# Shaping an antibody against a bacterial Smr domain-containing protein

The surface this antibody Fv covers is largely helical, mixing acidic side chains with aromatic and other nonpolar ones, and it extends into neighboring loops. It belongs to the target, a bacterial Smr domain-containing protein.

Target sequence: MDLHTFAPRDLPDVVRDYLEECVTHGFREVRLIHGRGTGTQRRIVRSVLTGNPLVESFADAPPERGGWGATVVRLREGPHTAHKDR

Starting design: VH: QVQLVQSGGGVVQPRRSLRLSCAASGFLFITRDMHWVRQAPGKGLEWVAVILHDGSEKYYADSVKGRFTVSRDNSKNTLYLQMNSLRAEDTSVYYCARPLHVHGLLPKEEATLGTWGQGTLVTVSS VL: QPVLTQPPSASGSPGQRVTISCSGSSSNIGSMSVNWYQQLPGTAPKLLIYSNNKRASGVPDRFSGSKSGTSASLAISGLQSEDEAVYYCAAGDSSNVDVAVFGGGTKLTVL

The predicted pose of the binder on its target:
């Protein structure tokens, strides 16, 4: 998800909302694009990821996928992947 | 609960202007693209416009290009449709609609409209 | 003219099964997810089916959707009087995924 257009004050809510939706859809890995800039967005994003129970781990993206301008997040398997109504 | 509450409709003369509003609540507005869809009396649904979650891109149906402008104020959780140079054929119930998913999650479902406002009637009559 | 083609009307008796067809092209139905909306008289449309065949929250399992090639179908089994509505198929378009296209709607009458 590209985060560069969001204000820093909104980033915690945006990241939390996006991760919840990703888990609902069964994603196990997502990439958050925050840019390099001053590092403000990166710091906020990683602070939110540290405290989020849906997050298994995270790291800077490899250079070909944005380097430290993006964060790769591994998500814990949620109940949604086992959620079959029929 | 997700709500889209519409206002700003009415009766106007041809070539006049009108602005519709759609107030959003119960979800994180800044992550969702927003759409306008209209329905002429006794007719089917016609897609009108979309504005992306951050306001960066706007697209319009050919029938309204150059006359209508979609906008959003993310600080007020409000979507707008500015309708200029109104014509009789613009007479419709106008719906705002929220996509089912956050922007960018499922490209094949970006325009799947999960929640609809109650509709606002616009009548263009001389 | 609507981008997607639907029959203008359909009918069935209570308890019966009705299908509503929707025809499009490779750039819409052929490439994108198909959605169905239900519009009860005097109300806003409501999402009924998304992702070709998934029911929206609260939609009974007697509603089902399918897609083959550039055509889609909505099926309603165990027809009930409350199913009397207009049904719209819709999809995105691969040329611009942010844009929606609609069918002309099918008015379902329960006899």

All structures and binding effects here are computed, and would need experiments to confirm them. Numbering is sequential along each chain, and binder residues are marked VH or VL.

## CDR-H3 and the patch around target Y18

Problem 1. Should a variant with R to K at position 98, L to V at position 105 and K to E at position 108, all in VH, be avoided?

Solution. Not necessarily; predicted binding is about the same, and the starting design stays. In CDR-H3, VH L105 lies against target Y18, E21, C22, H25 and F27, and the shorter valine keeps all but H25. VH positions 98 and 108 make no lasting contact before or after. In CDR-H1, VH R32 trades its salt bridge with target E21 for one with D17.

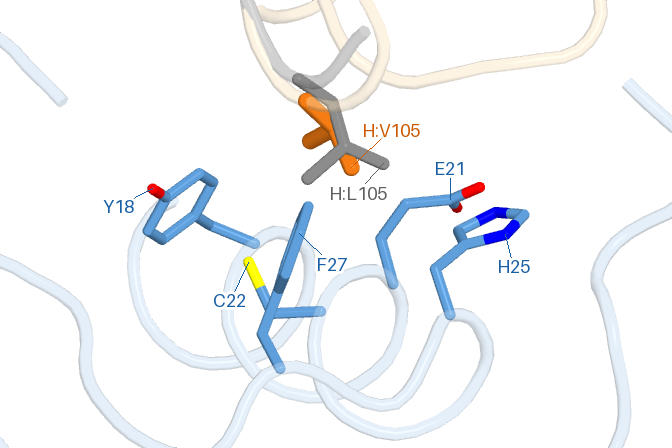
L to V at VH position 105, with the old side chain gray, the new one orange, and target Y18, E21, C22, H25 and F27 blue. Throughout, dashed lines are the polar contacts of just the one model drawn; some don't hold up in repeat predictions, and the text doesn't count them.

Problem 2. Could you check whether L to N at VH positions 28 and 105, with R to K at VL position 55, gives the target a stronger partner?

Solution. No, a far weaker one is predicted, with no reliable placement on the target. Beforehand, VH L28 in CDR-H1 covers target D13, V14 and D17, while VH L105 covers the Y18 patch. Polar asparagine probably replaces that nonpolar packing poorly. VL R55 sits near the like charge of target R86, and lysine is still positive. No mutation can be blamed alone.

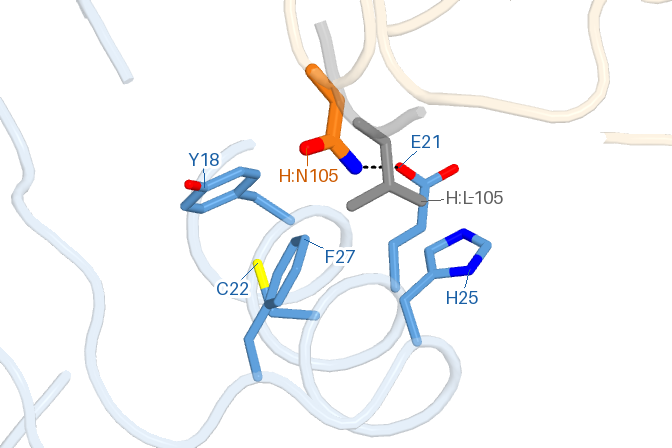
L to N at VH position 105, with target Y18, E21, C22, H25 and F27.

Problem 3. With R to K at positions 32 and 98 and L to V at position 105, all in VH, would the binder hold the target more firmly?

Solution. Yes, more firmly by prediction, and this becomes the best design so far. VH K32 pairs with target D17 where arginine paired with E21, and VH H101 gains a hydrogen bond to E21. VH V105 again gives up target H25, while VH K98 grazes target R86. Variant 1 also reaches D17, so that bridge alone does not explain the gain. The difference lies in having lysine at VH position 32, keeping it at VH position 108, or both.

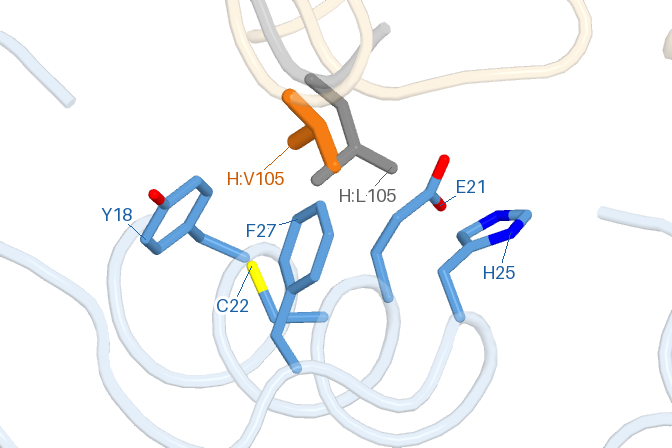
L to V at VH position 105, beside target Y18, E21, C22, H25 and F27.

## The VH loops and the target's tail

Problem 4. Is the interaction likely to be reinforced by E to N at position 57 and P to T at position 99 in VH?

Solution. Yes, the prediction is a reinforced interaction, and both mutations carry forward. Neither position, in CDR-H2 and CDR-H3 respectively, has a lasting target contact before or after. Elsewhere, VH H101 gains a hydrogen bond to target H83 in the C-terminal tail, and VH L28 leaves target V14. Replacing the rigid proline may let CDR-H3 settle differently, but the two mutations are not tested apart.

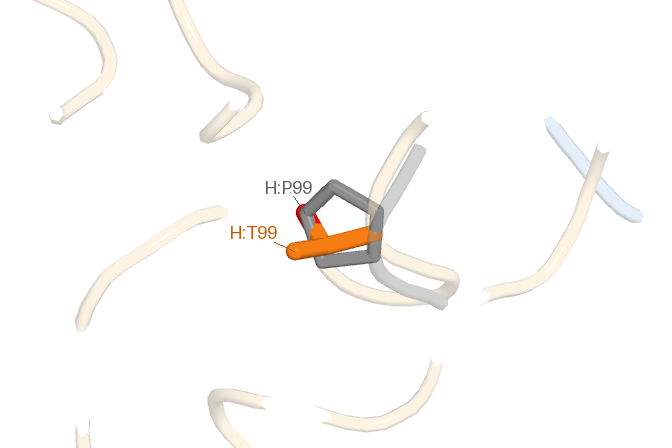
P to T at VH position 99, with no target residue close enough to draw.

Problem 5. Should K to R at position 98 with V to L at position 105 in VH be avoided?

Solution. Yes, predicted binding drops, so these reversions are discarded. VH R98 keeps the salt bridge that lysine now makes with target D85, and VH L105 regains target H25. However, target D17 loses its hydrogen bond from VH T31 and its salt bridge from VH K32, and VH F27 leaves target R86. These losses may outweigh the restored packing.

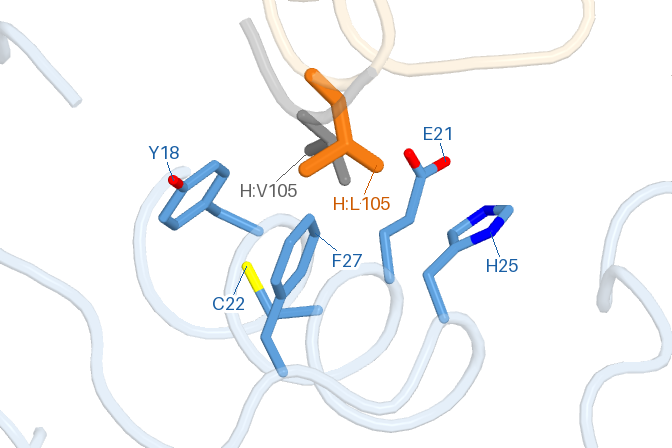
V to L at VH position 105, with target Y18, E21, C22, H25 and F27.

Problem 6. Do F to W at position 27 and L to M at position 100 in VH give the target a stronger partner than the best design so far?

Solution. No, a much weaker one is predicted, and neither is kept. VH F27 rests against target R86, whereas the bulkier tryptophan finds no lasting contact. VH L100 sits against target H83 and D85, whereas flexible methionine only brushes E21 and D85. The bonds from VH T31 and K32 to target D17 also disappear, suggesting a disturbance that spreads beyond the tail.

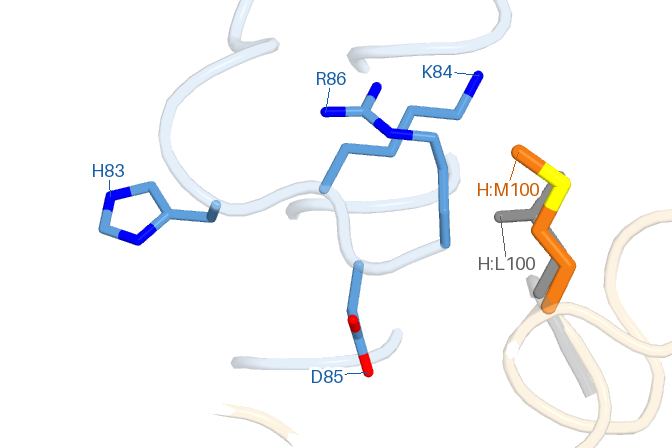
L to M at VH position 100, with target H83, K84, D85 and R86.

## Side chains along the helical face

Problem 7. Given L to E at VH position 28, V to S at VH position 105 and Y to R at VL position 50, would the binder hold on more firmly?

Solution. No, far less firmly by prediction, and the variant is dropped without a dependable bound structure. Glutamate puts negative charge where VH L28 meets target D13 and D17, which could repel it. Serine removes nonpolar surface that VH V105 offers target Y18, C22 and F27. The framework residue VL Y50 only skims target H83, but its replacement may also contribute.

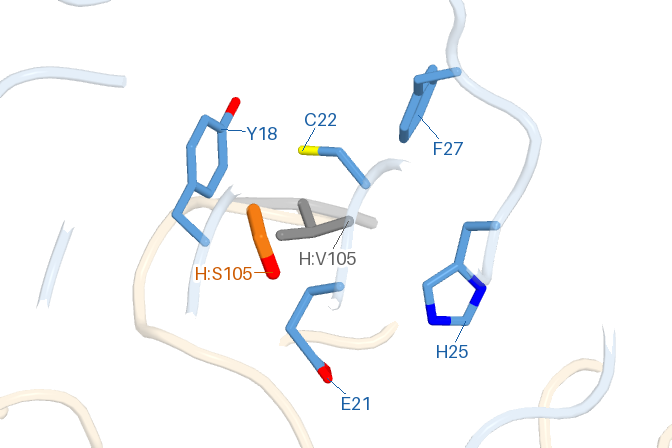
V to S at VH position 105, with target Y18, E21, C22, H25 and F27.

Problem 8. Is I to T at position 30 in VH likely to reinforce the interaction?

Solution. No, it is predicted to undermine it severely, so isoleucine stays. VH I30 in CDR-H1 lies against target D10 and V14, and with threonine the binder cannot be placed reliably. This lone mutation isolates the position. Threonine is branched like isoleucine but smaller and more polar, so the site probably needs nonpolar bulk.

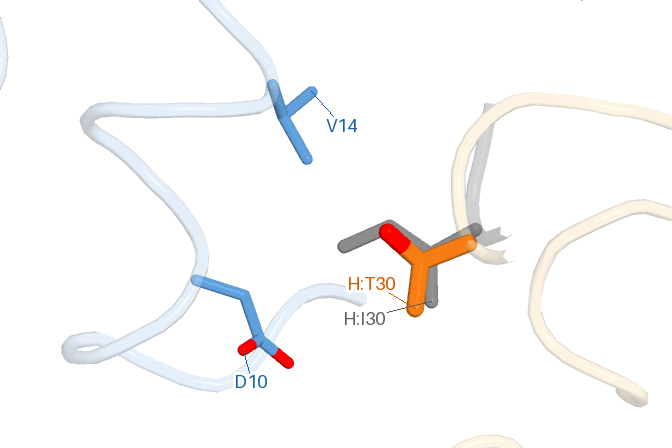
I to T at VH position 30, with target D10 and V14.

Problem 9. Should V to G at position 102 in VH be avoided?

Solution. Not necessarily; it is about neutral for predicted binding, and valine stays. VH V102 in CDR-H3 rests on target D17, Y18 and E21, while glycine instead makes a backbone hydrogen bond to E21. Hydrogen bonds from VH T31 to target D17 and VH H101 to target H83 also go, as does the contact of VH V105 with target C22. The backbone bond may compensate, though the contacts do not fully explain this tolerance.

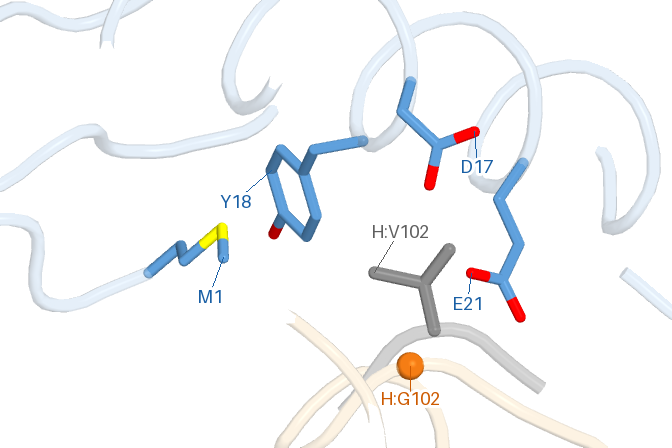
V to G at VH position 102, with target M1, D17, Y18 and E21.

## Around the target's N-terminal loop

Problem 10. Could you check whether G to E at VH position 55, H to V at VH position 103 and D to Y at VL position 98 make a stronger partner?

Solution. Yes, a stronger partner is predicted, and all three carry forward. VH H103 grazes target M1, and valine adds light contact with F6 and Y18, plausible company for a nonpolar side chain. The other two positions have no lasting contact either way. In CDR-H2, VH H53 takes over from VH D54 in hydrogen bonding to target T5, and VH V102 gains a backbone bond to target E21. The credit belongs to the set.

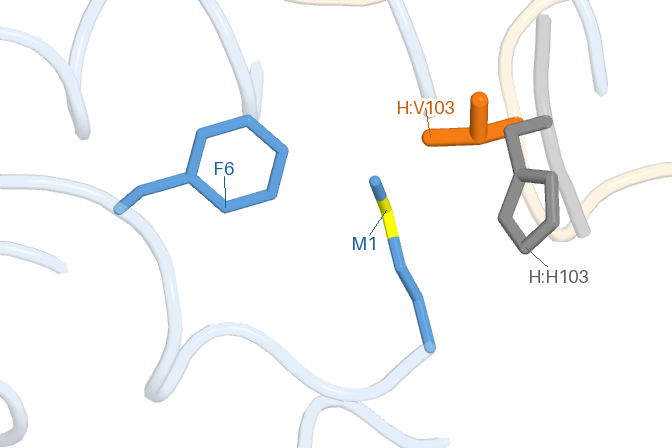
H to V at VH position 103, with target M1 and F6.

Problem 11. With D to G at position 33 in VH, would the binder grip the target more firmly?

Solution. Yes, the modelled grip is firmer, making this the best design so far. Neither residue at this CDR-H1 position holds a target contact, so the effect appears indirect. VH T31 gains packing against target D17 and VH H53 against target T5, while VH I30 leaves target V14 and hydrogen bonds to target R86 and E21 lapse. Removing a negative charge near an acidic surface may help, as may glycine's backbone freedom.

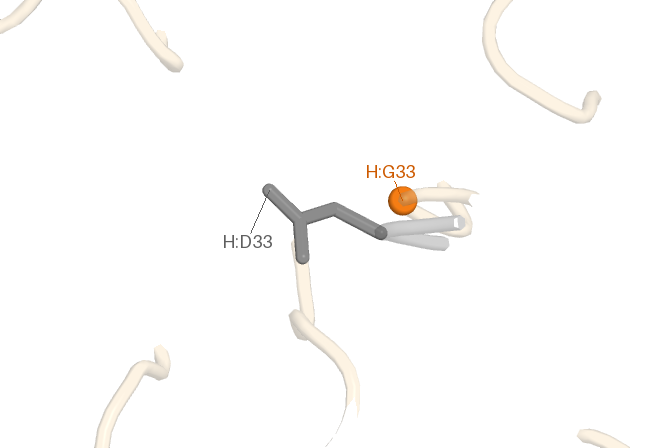
D to G at VH position 33, with no target residue near enough to show.

Problem 12. Is the interaction likely to be reinforced by I to M at position 30 in VH?

Solution. No, it is expected to weaken, and isoleucine stays. Methionine keeps the contacts of VH I30 with target F6 and D10 and adds V14, while VH D54 replaces VH H53 in packing against target T5. Together with variant 8, this suggests that the site prefers isoleucine's particular shape as well as its nonpolar character.

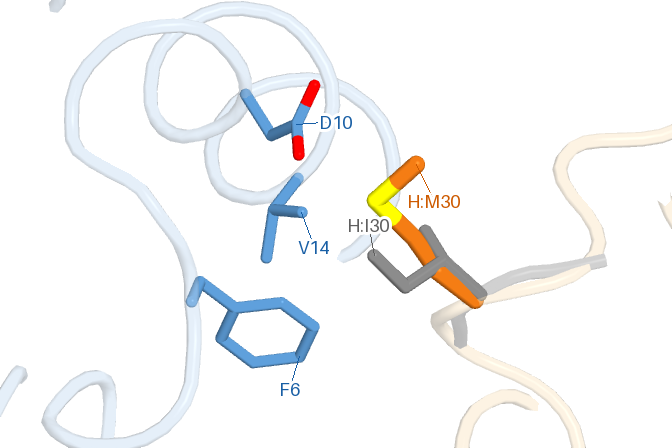
I to M at VH position 30, with target F6, D10 and V14.

## Across the site, from target T5 to F27

Problem 13. Should D to A at position 54, V to I at position 105 and L to E at position 106, together in VH, be avoided?

Solution. Yes, predicted binding drops sharply, and none is kept. VH L106 covers target H25 and F27, but glutamate only brushes H25. VH I105 trades target C22 for H25, and VH A54 loses a faint contact with target T5. A charge facing the aromatic patch is a plausible cause, although it is not tested alone.

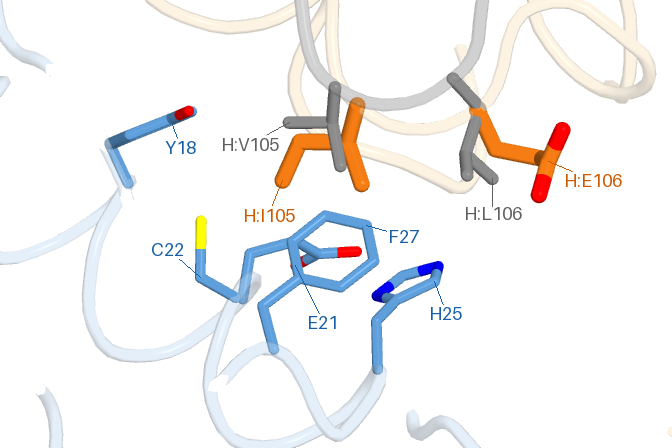
V to I at VH position 105 and L to E at VH position 106, with target Y18, E21, C22, H25 and F27.

Problem 14. Does the target get a stronger partner from D to T at position 54 and G to D at position 104 in VH?

Solution. No, a weaker one is predicted, and the pair is discarded. VH T54 settles against target T5, which aspartate only grazes, but VH H53 loses its packing there. VH position 104 skims target Y18 either way. Aspartate might restrict CDR-H3 or be repelled by the acidic helix, but the contacts leave the cause open.

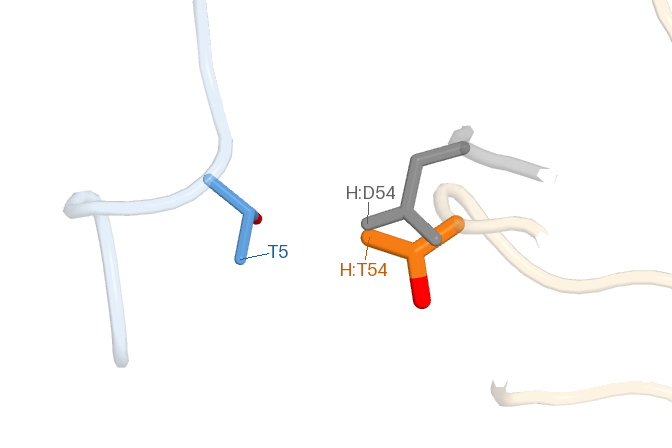
D to T at VH position 54, with target T5.

Problem 15. If VH carried I to T at position 30, H to P at position 53 and V to I at position 102, would it hold on more firmly?

Solution. No, far less firmly by prediction; no trustworthy bound arrangement emerges, and the variant is dropped. Threonine at VH position 30, which faces target F6 and D10, is already damaging alone in variant 8. Proline cannot supply the side-chain hydrogen bond from VH H53 to target T5. The effect of enlarging VH V102 against target D17, Y18 and E21 cannot be separated out.

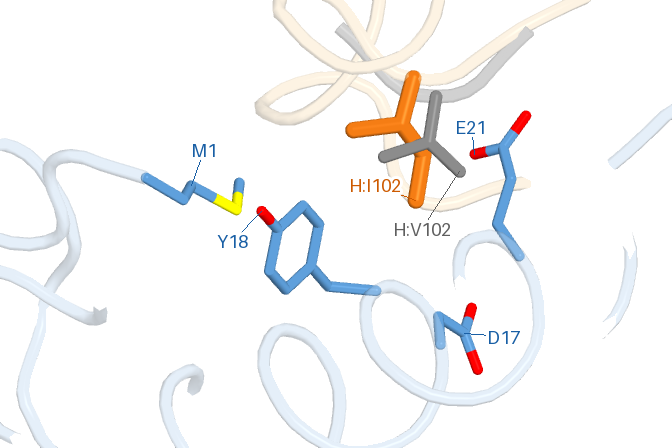
V to I at VH position 102, with target M1, D17, Y18 and E21.

Problem 16. Are T to L at position 31 and V to I at position 105 in VH likely to reinforce the interaction?

Solution. No, they are predicted to undermine it greatly, and neither is kept. VH L31 still meets target V14 and D17 and adds F6, but lacks threonine's hydroxyl for bonding to D17. VH K32 loses its bridge to D17 too, and VH H53 lets go of target T5. VH I105 touches the same residues as valine, so the lost polar contacts seem the likelier cause, though isoleucine cannot be cleared.

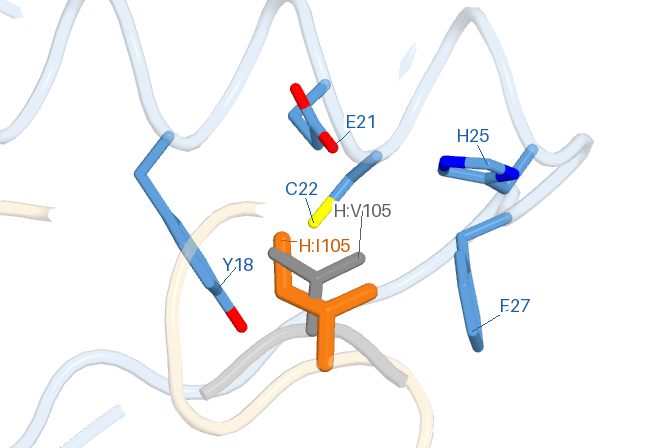
V to I at VH position 105, with target Y18, E21, C22, H25 and F27.

## The whole interface

The best design overall is variant 11, which has a confidently modelled interface and is predicted to bind far better than the start. It carries VH K32, G33, E55, N57, K98, T99, V103 and V105, plus VL Y98.

Final design: VH: QVQLVQSGGGVVQPRRSLRLSCAASGFLFITKGMHWVRQAPGKGLEWVAVILHDESNKYYADSVKGRFTVSRDNSKNTLYLQMNSLRAEDTSVYYCAKTLHVVGVLPKEEATLGTWGQGTLVTVSS VL: QPVLTQPPSASGSPGQRVTISCSGSSSNIGSMSVNWYQQLPGTAPKLLIYSNNKRASGVPDRFSGSKSGTSASLAISGLQSEDEAVYYCAAGDSSNVYVAVFGGGTKLTVL

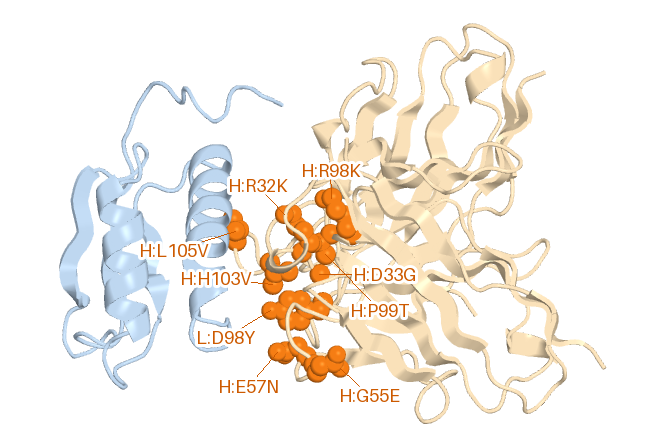
The final complex, with the target pale blue, the binder pale orange, and side chains that differ from the start as orange spheres.

The predictions favor polar partners for the acidic helix: VH T31 and K32 for target D17, and VH H101 for target E21. They also favor VH H53 both bonding to and resting against target T5.

Around these, they favor nonpolar side chains of fitting size: leucine at VH position 28, isoleucine at 30, and valine at 105 with leucine at 106 over target Y18, C22, H25 and F27. The case for VH I30 is the most direct, since the others rest on combined mutations. VH position 102 accepts valine or glycine, and VH position 33 does better with glycine than aspartate despite making no lasting contact.

The predictions argue against putting polar or acidic side chains at the nonpolar positions, and against gaining extra packing at the cost of the salt bridge to target D17 or the hold of VH H53 on target T5.